# Designing an antibody Fv against a Virgibacillus cytosolic protein

The target is a cytosolic protein from Virgibacillus, possibly one domain of it: MKTMYDIQQFLRKYGTFIYTGNRLGDLQMMELEINELYELGFIENKTYMEAKMILKKEITSTLKQKKGSH

The starting Fv, numbered sequentially along each chain: VH: QVQLVQSGAEVKKPGASVKVSCKASGYTFTPSIMSWVRQAPGQGIEWMGWINLVLESTNYAQKVQGRVTMTTDRSTSTAYMDLRSLRSDDTAVYYCARLDLQRSVSSSTLSSKMVWGQGTTVTVSS VL: DVVMTQSPLSLPVTLGQPASISCRSSQSLVNHVGKNSLNWFQQRPGQSPRRLIYKASIRDSGVPDRFSGSGSGTDFTLKISRVEAEDVGFYYCMQYVDDPYTFGGGTKVEIK

Predicted complex (target, then binder):
């Protein structure tokens, strides 16, 4: 798991479709879903850590973009 | 309602291979992980690995890495565990266990359900 | 590998009395989200294993409420509040925090 696309494809295969029109909200819902799947044993440790790193980077980047726009 | 039915007992000589099947019956549209474990006679349980039945990605225990292949055939709802270069210490009952994702209809809560096959006895003897 | 140590190895119990099984791990089972990655399984004589507890304390569906799991980090306990005849068999803890996933050596529960 290396990209946001990989995370989105993974979640779609588990029946998760996140389209709220709010990028930050969508990213945070993806993080919650990834956490729940991991706790239940559907994601191994290495894959979970890769997904969390990608999501954290994207959330941080999205927050910086919101602060810089009017 | 999901049941896992495994292939029958096998007697093998050292150096041979065995392929154990694990067929799911009943309702099968849930995302799932298939684990394989074994239990030597009079011994505890040893984890061999798992296959993600959605992604077909695998994770093998180091002890069997290089000798094991786990696969799935979606058209028949059947998972397979192929163990090669058999030795006498591979004699065991082999189990498949499936972890199914459960979604609540009335909430956003996820849970899981685990179902086990009946076991397949593999005997490796000269 | 994470070593899982169960005690006792054999547990004779009287019907209707409580039973307690200990499982200790060689390292913490706390995962990256702060939950304990510990399963308990029951294996009745001649049967496949059955999951009783996951995440150290969550009962699987269909498991009687006389079974409970507790503990955190490296020390875990399975309790049966009132042992019934159908509870005879082997009980195993299993960690799934680190590869390879490993089981305890098992505890044989029998009626004395």
């Amino acid at each position: 798991m290396k990209t946001m696309y990989d995370i989105q494809q993974f979640l779609r295969k588990y029946g998760t479709f996140i389209y709220t029109g709010n990028r930050l909200g969508d990213l945070q819902m993806m993080e919650l879903e990834i956490n729940e799947l991991y706790e239940l044993g559907f994601i191994e440790n290495k894959t979970y850590m890769e997904a969390k790193m990608i999501l954290k980077k994207e959330i941080t980047s999205t927050l910086k973009q919101k602060k810089g726009s009017h | 309602q999901v049941q896992l039915v495994q292939s029958g007992a096998e007697v093998k000589k050292p150096g041979a291979s065995v392929k154990v099947s694990c067929k799911a019956s009943g309702y099968t549209f849930t995302p799932s992980i298939m684990s394989w474990v074994r239990q030597a006679p009079g011994q505890g349980i040893e984890w061999m690995g798992w296959i993600n039945l959605v992604l077909e990605s695998t994770n093998y225990a180091q002890k069997v890495q290089g000798r094991v292949t786990m696969t799935t055939d979606r058209s028949t709802s059947t998972a397979y565990m192929d163990l090669r270069s058999l030795r006498s210490d591979d004699t065991a009952v082999y189990y498949c266990a499936r972890l199914d994702l459960q979604r609540s209809v009335s909430s956003s809560t996820l849970s899981s359900k685990m179902v086990w096959g009946q076991g397949t006895t593999v005997t490796v003897s000269s | 590998d994470v070593v899982m140590t169960q005690s006792p190895l054999s547990l004779p119990v009287t019907l209707g009395q409580p039973a307690s099984i200990s499982c200790r791990s060689s390292q913490s089972l706390v995962n990256h989200v702060g939950k304990n990655s510990l399963n308990w399984f029951q294996q009745r004589p001649g049967q496949s294993p059955r999951r009783l507890i996951y995440k150290a304390s969550i009962r699987d569906s269909g498991v009687p409420d006389r079974f409970s799991g507790s503990g955190s980090g490296t020390d875990f306990t399975l309790k049966i509040s009132r042992v019934e005849a159908e509870d005879v068999g082997f009980y195993y803890c299993m960690q799934y925090v680190d590869d390879p996933y490993t089981f305890g050596g098992g505890t044989k529960v029998e009626i004395k």

Every structure and outcome here is computed, so each verdict reflects a predicted interface rather than an experiment.

## 1. Light-chain p.Asp98Leu

With p.Asp98Leu, the variant ranks about level with the starting design, which remains the running best. Aspartate and leucine alike only graze target Asn45, so this CDR-L3 position probably contributes little.

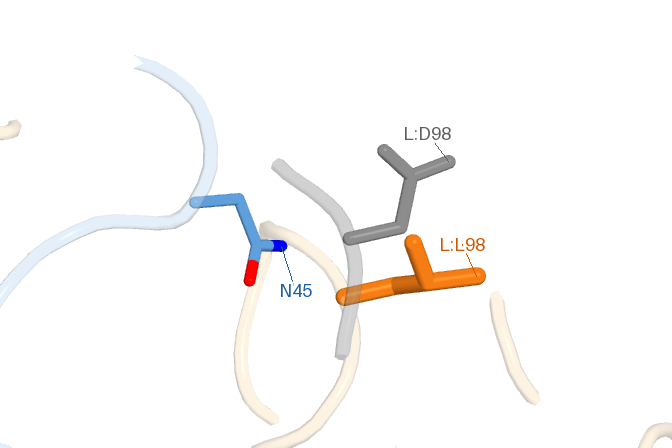
Light-chain p.Asp98Leu near target Asn45, with the old side chain gray, the new one orange and target residues blue. In every panel, a dashed line is a polar contact in that particular model; the discussion ignores those that don't recur across predictions.

## 2. Light-chain p.His32Leu

Predicted affinity increases with p.His32Leu, giving a new running best. In CDR-L1, histidine makes a backbone hydrogen bond to target Tyr38 and rests against Tyr38, Tyr48 and Met49. Leucine keeps all of this and also reaches target Asn45. A nonpolar side chain plausibly suits these aromatic rings and the methionine better.

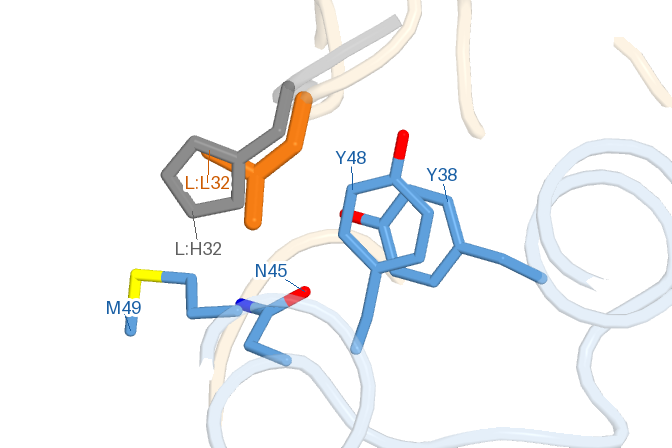
Light-chain p.His32Leu with target Tyr38, Asn45, Tyr48 and Met49.

## 3. Light-chain p.Val33Asn

Next door, p.Val33Asn is superior by the score and is carried forward. Like valine, asparagine lies against target Asn35, Tyr38, Glu39 and Tyr48, but it adds hydrogen bonds to the last two. Light-chain Lys35 also gains a salt bridge with target Glu39, and heavy-chain Leu110 a contact with target Glu36. This partly polar site may prefer a compact residue less greasy than valine, though the hydrogen bonds need not be the cause.

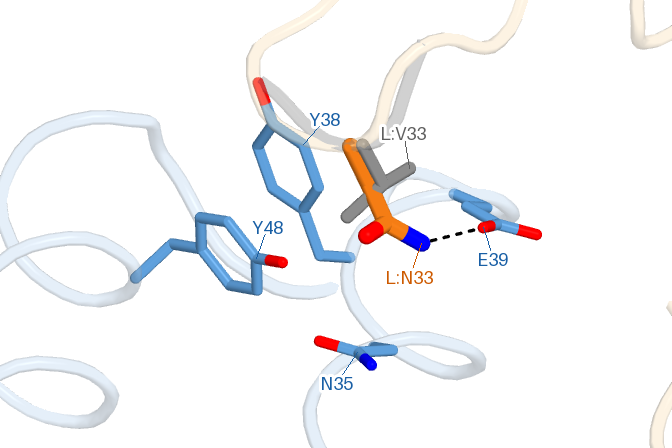
Light-chain p.Val33Asn with target Asn35, Tyr38, Glu39 and Tyr48.

## 4. Heavy-chain p.Leu99Gly

The change p.Leu99Gly ranks far worse than the running best. Leucine in CDR-H3 presses against target Phe42, whereas the glycine variant cannot be placed reliably. Lost hydrophobic packing or a floppier loop could be responsible.

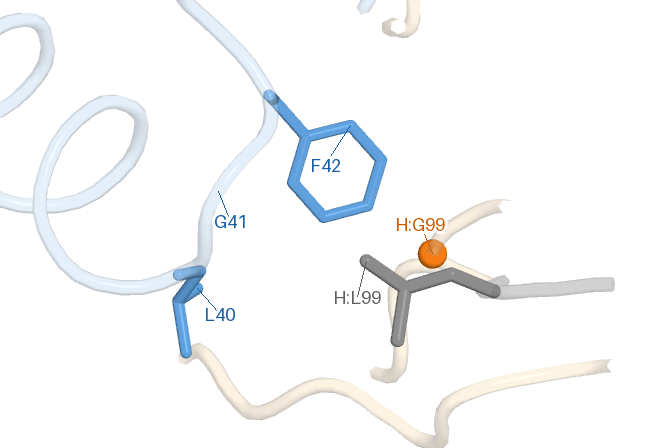
Heavy-chain p.Leu99Gly near target Leu40, Gly41 and Phe42.

## 5. Light-chain p.Asn31Asp

Back in CDR-L1, p.Asn31Asp is predicted to destabilize the complex. Both residues touch target Tyr38. However, light-chain Asn33 loses contact with target Asn35 and Tyr48, and light-chain Val97 loses its backbone hydrogen bond to target Asn45. A negative charge may be unwelcome near target Glu39.

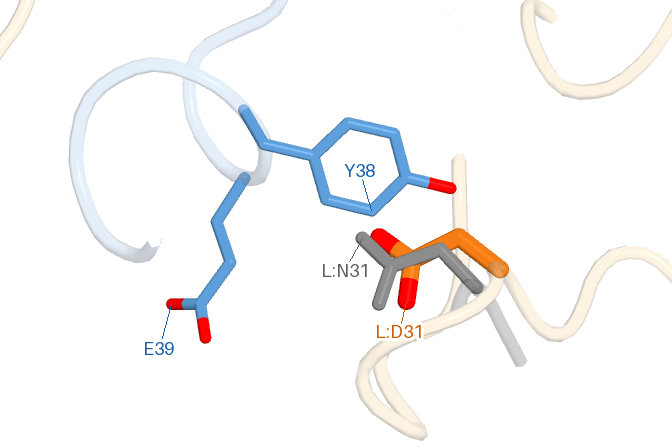
Light-chain p.Asn31Asp with target Tyr38 and Glu39.

## 6. Light-chain p.Leu32His

The reversion p.Leu32His is inferior by the score, so leucine stays. Histidine reaches the same target residues, Asn45 included, while light-chain Asn33 stops packing against target Tyr48. Leucine's advantage therefore seems to lie in its chemistry or fit, rather than in simply reaching Asn45.

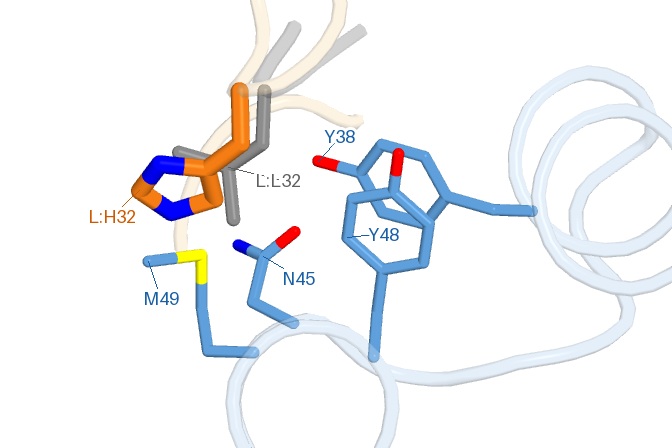
Light-chain p.Leu32His with target Tyr38, Asn45, Tyr48 and Met49.

## 7. Heavy-chain p.Ile33Thr + light-chain p.Asn31Tyr + light-chain p.Leu32Trp

With these changes together, predicted affinity decreases sharply. Heavy-chain Thr33 retains isoleucine's contact with target Phe42. In the light chain, Tyr31 only brushes target Tyr38 and Asn45. Trp32 keeps target Tyr48 and Met49 but loses Asn45 and Tyr38, including the backbone hydrogen bond, and Asn33 sheds most of its packing.

New contacts, from heavy-chain Trp50 to target Phe42 and Ile43 and from light-chain Tyr96 to the backbone of target Glu39, do not compensate. The large rings may displace CDR-L1, but no single change can be blamed.

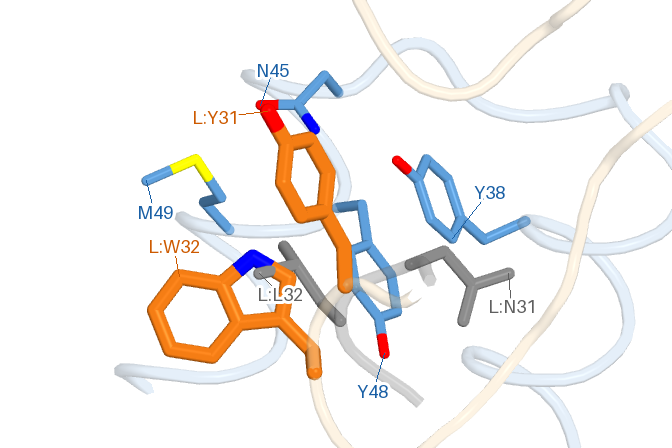
Light-chain p.Asn31Tyr + p.Leu32Trp with target Tyr38, Asn45, Tyr48 and Met49, the old binder laid onto the new pose.

## 8. Heavy-chain p.Asp100Pro

By the score, p.Asp100Pro is far inferior. Aspartate hardly meets target Phe42, yet with proline no dependable pose emerges. Proline restricts the backbone and may distort CDR-H3 between Leu99 and Leu101, both of which lean on that phenylalanine.

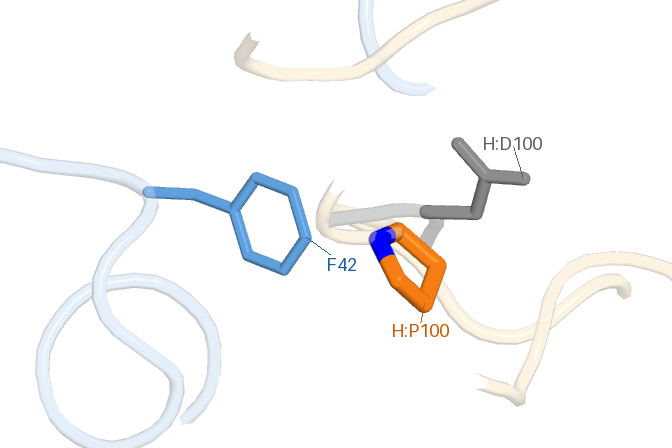
Heavy-chain p.Asp100Pro near target Phe42, the variant laid onto the earlier design's pose.

## 9. Heavy-chain p.Leu55Lys

Predicted affinity is essentially unchanged by p.Leu55Lys, and the change is not kept. Leucine in CDR-H2 contacts target Phe10 and Lys13, while lysine merely skims target Thr47. Heavy-chain Val54 picks up target Tyr14, so the leucine's packing appears dispensable or easily offset.

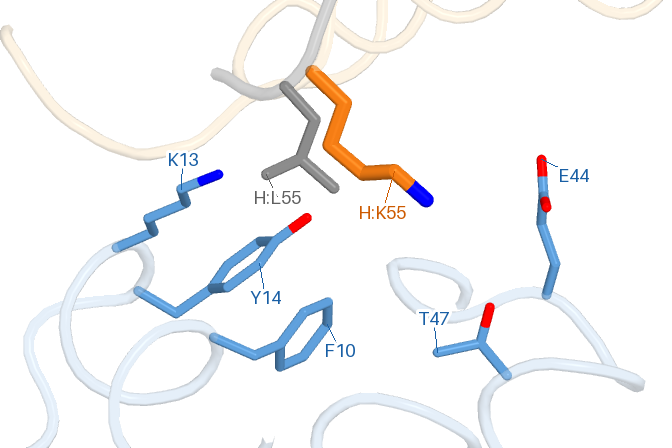
Heavy-chain p.Leu55Lys with target Phe10, Lys13, Tyr14, Glu44 and Thr47.

## 10. Light-chain p.Asn33Tyr

The p.Asn33Tyr variant is predicted to destabilize the complex greatly. Tyrosine still touches target Asn35, Tyr38 and Glu39, but loses Tyr48 and both of asparagine's hydrogen bonds. Light-chain Lys35 gives up its salt bridge with target Glu39, and light-chain Tyr54 its contact with target Leu40. The ring is probably too bulky for this site.

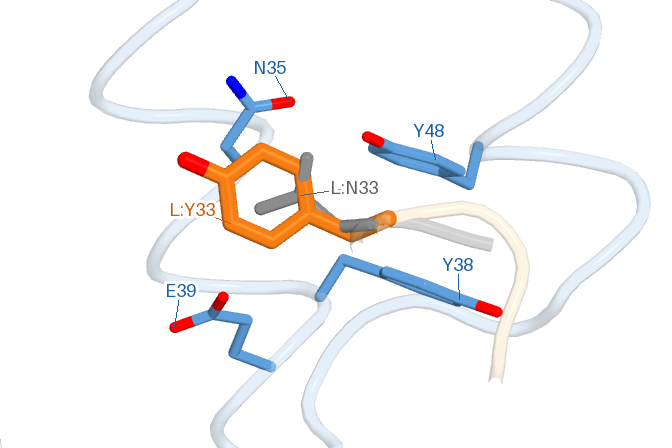
Light-chain p.Asn33Tyr with target Asn35, Tyr38, Glu39 and Tyr48.

## 11. Heavy-chain p.Asp100Asn + heavy-chain p.Thr109Arg + light-chain p.Asp99Tyr

This combination ranks better and becomes the running best. Light-chain Tyr99 packs against and hydrogen-bonds to target Glu44, where aspartate had no lasting contact. In the heavy chain, Asn100 grazes target Phe42 as before, and Arg109 just reaches target Glu36, whereas threonine made no stable contact.

Elsewhere in the heavy chain, Val54 gains target Tyr14, while Leu55 loses target Lys13, Ser112 loses target Phe42, and Arg103 loses its hydrogen bond to the backbone of target Tyr14. Each change makes the binder less negative, which may suit this glutamate-rich surface, but their contributions cannot be separated.

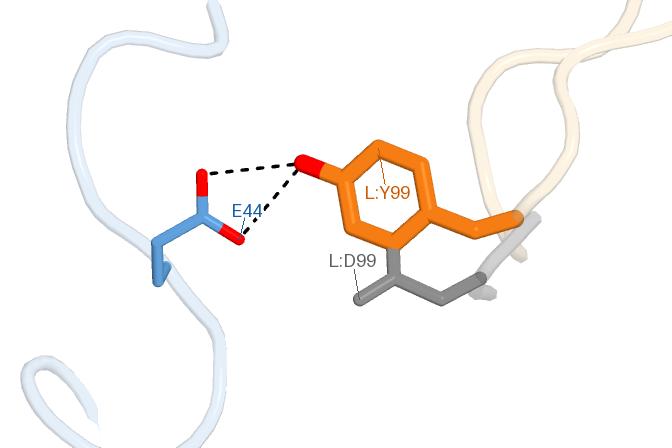
Light-chain p.Asp99Tyr with target Glu44.

## 12. Light-chain p.Val30Ile

The ranking hardly moves with p.Val30Ile, so valine stays. Neither side chain engages the target consistently, which probably leaves the extra carbon little to do.

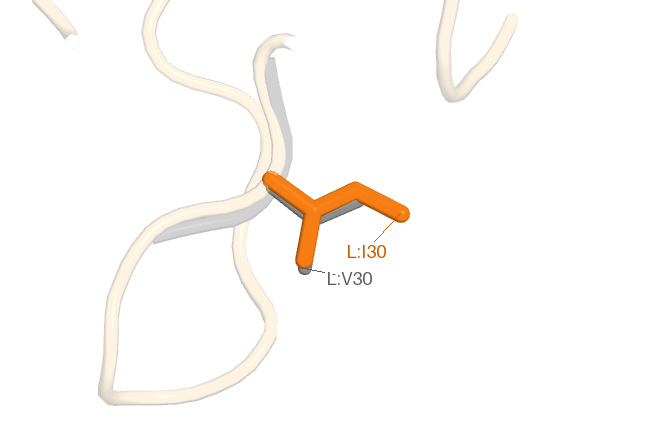
Light-chain p.Val30Ile, with no target residue close enough to be drawn.

## 13. Light-chain p.Asn33Ala

With p.Asn33Ala, predicted affinity holds about steady, and asparagine is retained. Alanine touches only target Tyr38, giving up packing with Asn35 and Tyr48 and the hydrogen bonds to Glu39 and Tyr48. Those bonds thus appear optional in this background, and small size may matter more.

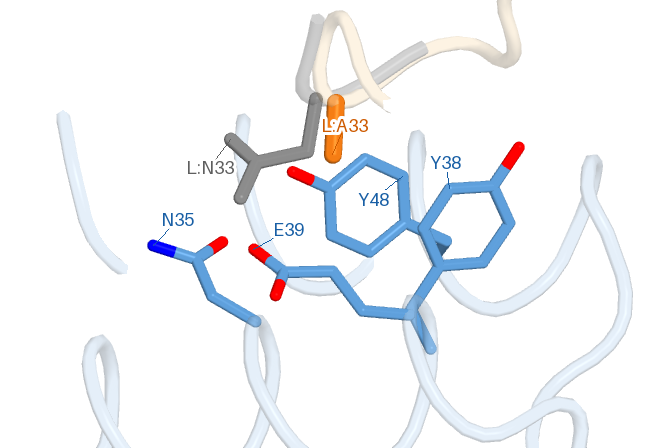
Light-chain p.Asn33Ala with target Asn35, Tyr38, Glu39 and Tyr48.

## 14. Heavy-chain p.Leu110Lys

In CDR-H3, p.Leu110Lys ranks worse. Leucine lies against target Glu36 and Leu37. Lysine loses Leu37 but adds a hydrogen bond to target Thr16, a backbone hydrogen bond to Glu36 and a salt bridge with Glu33.

Heavy-chain Arg103 loses its own bridge to that Glu33, so the charge pair merely changes hands. Light-chain Asn33 gains packing with target Glu39, and light-chain Tyr99 loses packing with target Glu44. The polar gains apparently cannot replace the hydrophobic contact.

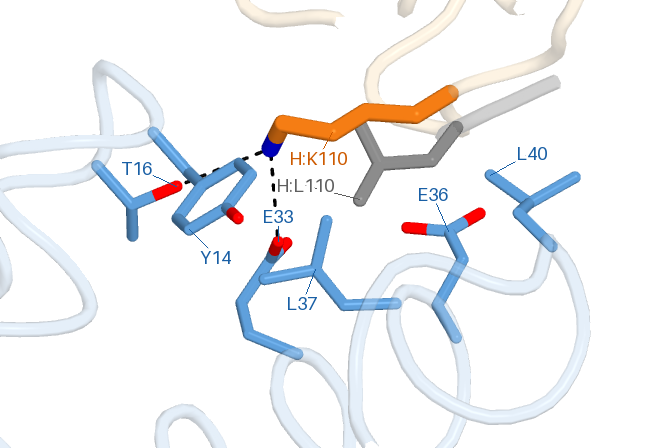
Heavy-chain p.Leu110Lys with target Thr16, Glu33, Glu36 and Leu37.

## 15. Heavy-chain p.Leu110Gly

Predicted affinity decreases with p.Leu110Gly, and leucine remains. Glycine offers only a backbone hydrogen bond to target Glu36. Light-chain Asn33 trades target Asn35 for Glu39 as a packing partner, and light-chain Tyr99 again loses its packing with target Glu44. Both replacements forfeit target Leu37, suggesting that this nonpolar contact matters.

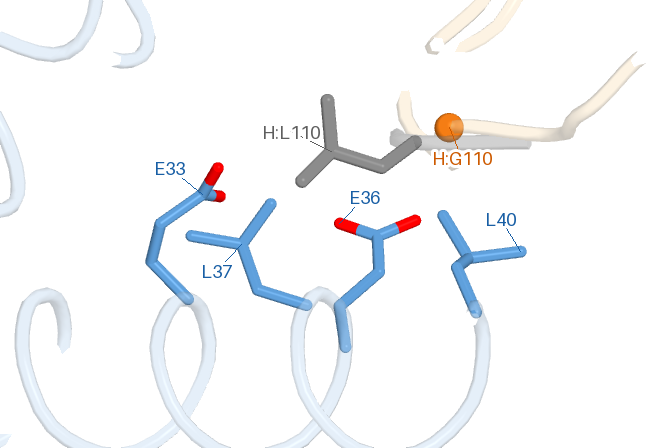
Heavy-chain p.Leu110Gly with target Glu33, Glu36, Leu37 and Leu40.

## The final design and what the target wants

The overall best is variant 11, which ranks far better than the start and has a confidently predicted interface. It carries light-chain p.His32Leu + p.Val33Asn + p.Asp99Tyr and heavy-chain p.Asp100Asn + p.Thr109Arg.

Its sequence: VH: QVQLVQSGAEVKKPGASVKVSCKASGYTFTPSIMSWVRQAPGQGIEWMGWINLVLESTNYAQKVQGRVTMTTDRSTSTAYMDLRSLRSDDTAVYYCARLNLQRSVSSSRLSSKMVWGQGTTVTVSS VL: DVVMTQSPLSLPVTLGQPASISCRSSQSLVNLNGKNSLNWFQQRPGQSPRRLIYKASIRDSGVPDRFSGSGSGTDFTLKISRVEAEDVGFYYCMQYVDYPYTFGGGTKVEIK

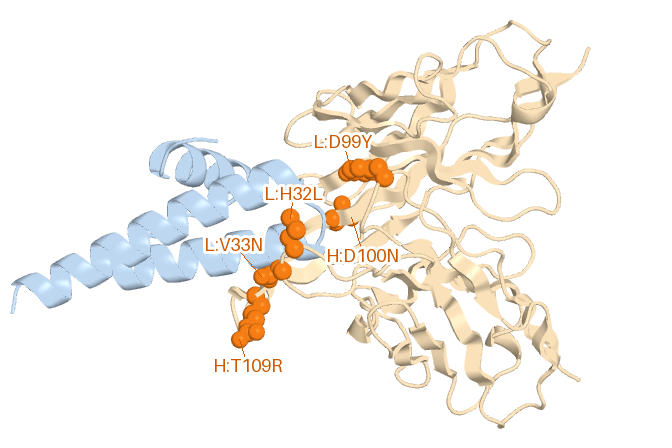
The final complex, with the target pale blue, the binder pale orange and side chains that differ from the start as orange spheres.

In the heavy chain, the predictions favor hydrophobic side chains: Leu99 against target Phe42 and Leu110 against target Leu37. Ile33 and Leu101 also cover that patch, while Asn52 hydrogen-bonds to target Tyr14 and Arg103 pairs with target Glu33, though none of these was changed alone.

In the light chain, they favor Leu32 among target Tyr38, Tyr48 and Met49, beside a neutral Asn31 and a small residue, asparagine or alanine, at 33. Lys55 and Tyr99 meet target Glu39 and Glu44 with a positive charge and a hydrogen bond, respectively.

The predictions argue against bulky rings or added negative charge at light-chain 31 to 33 where tested, glycine at heavy-chain 99, proline at heavy-chain 100, and exchanging the packing of heavy-chain Leu110 for polar contacts.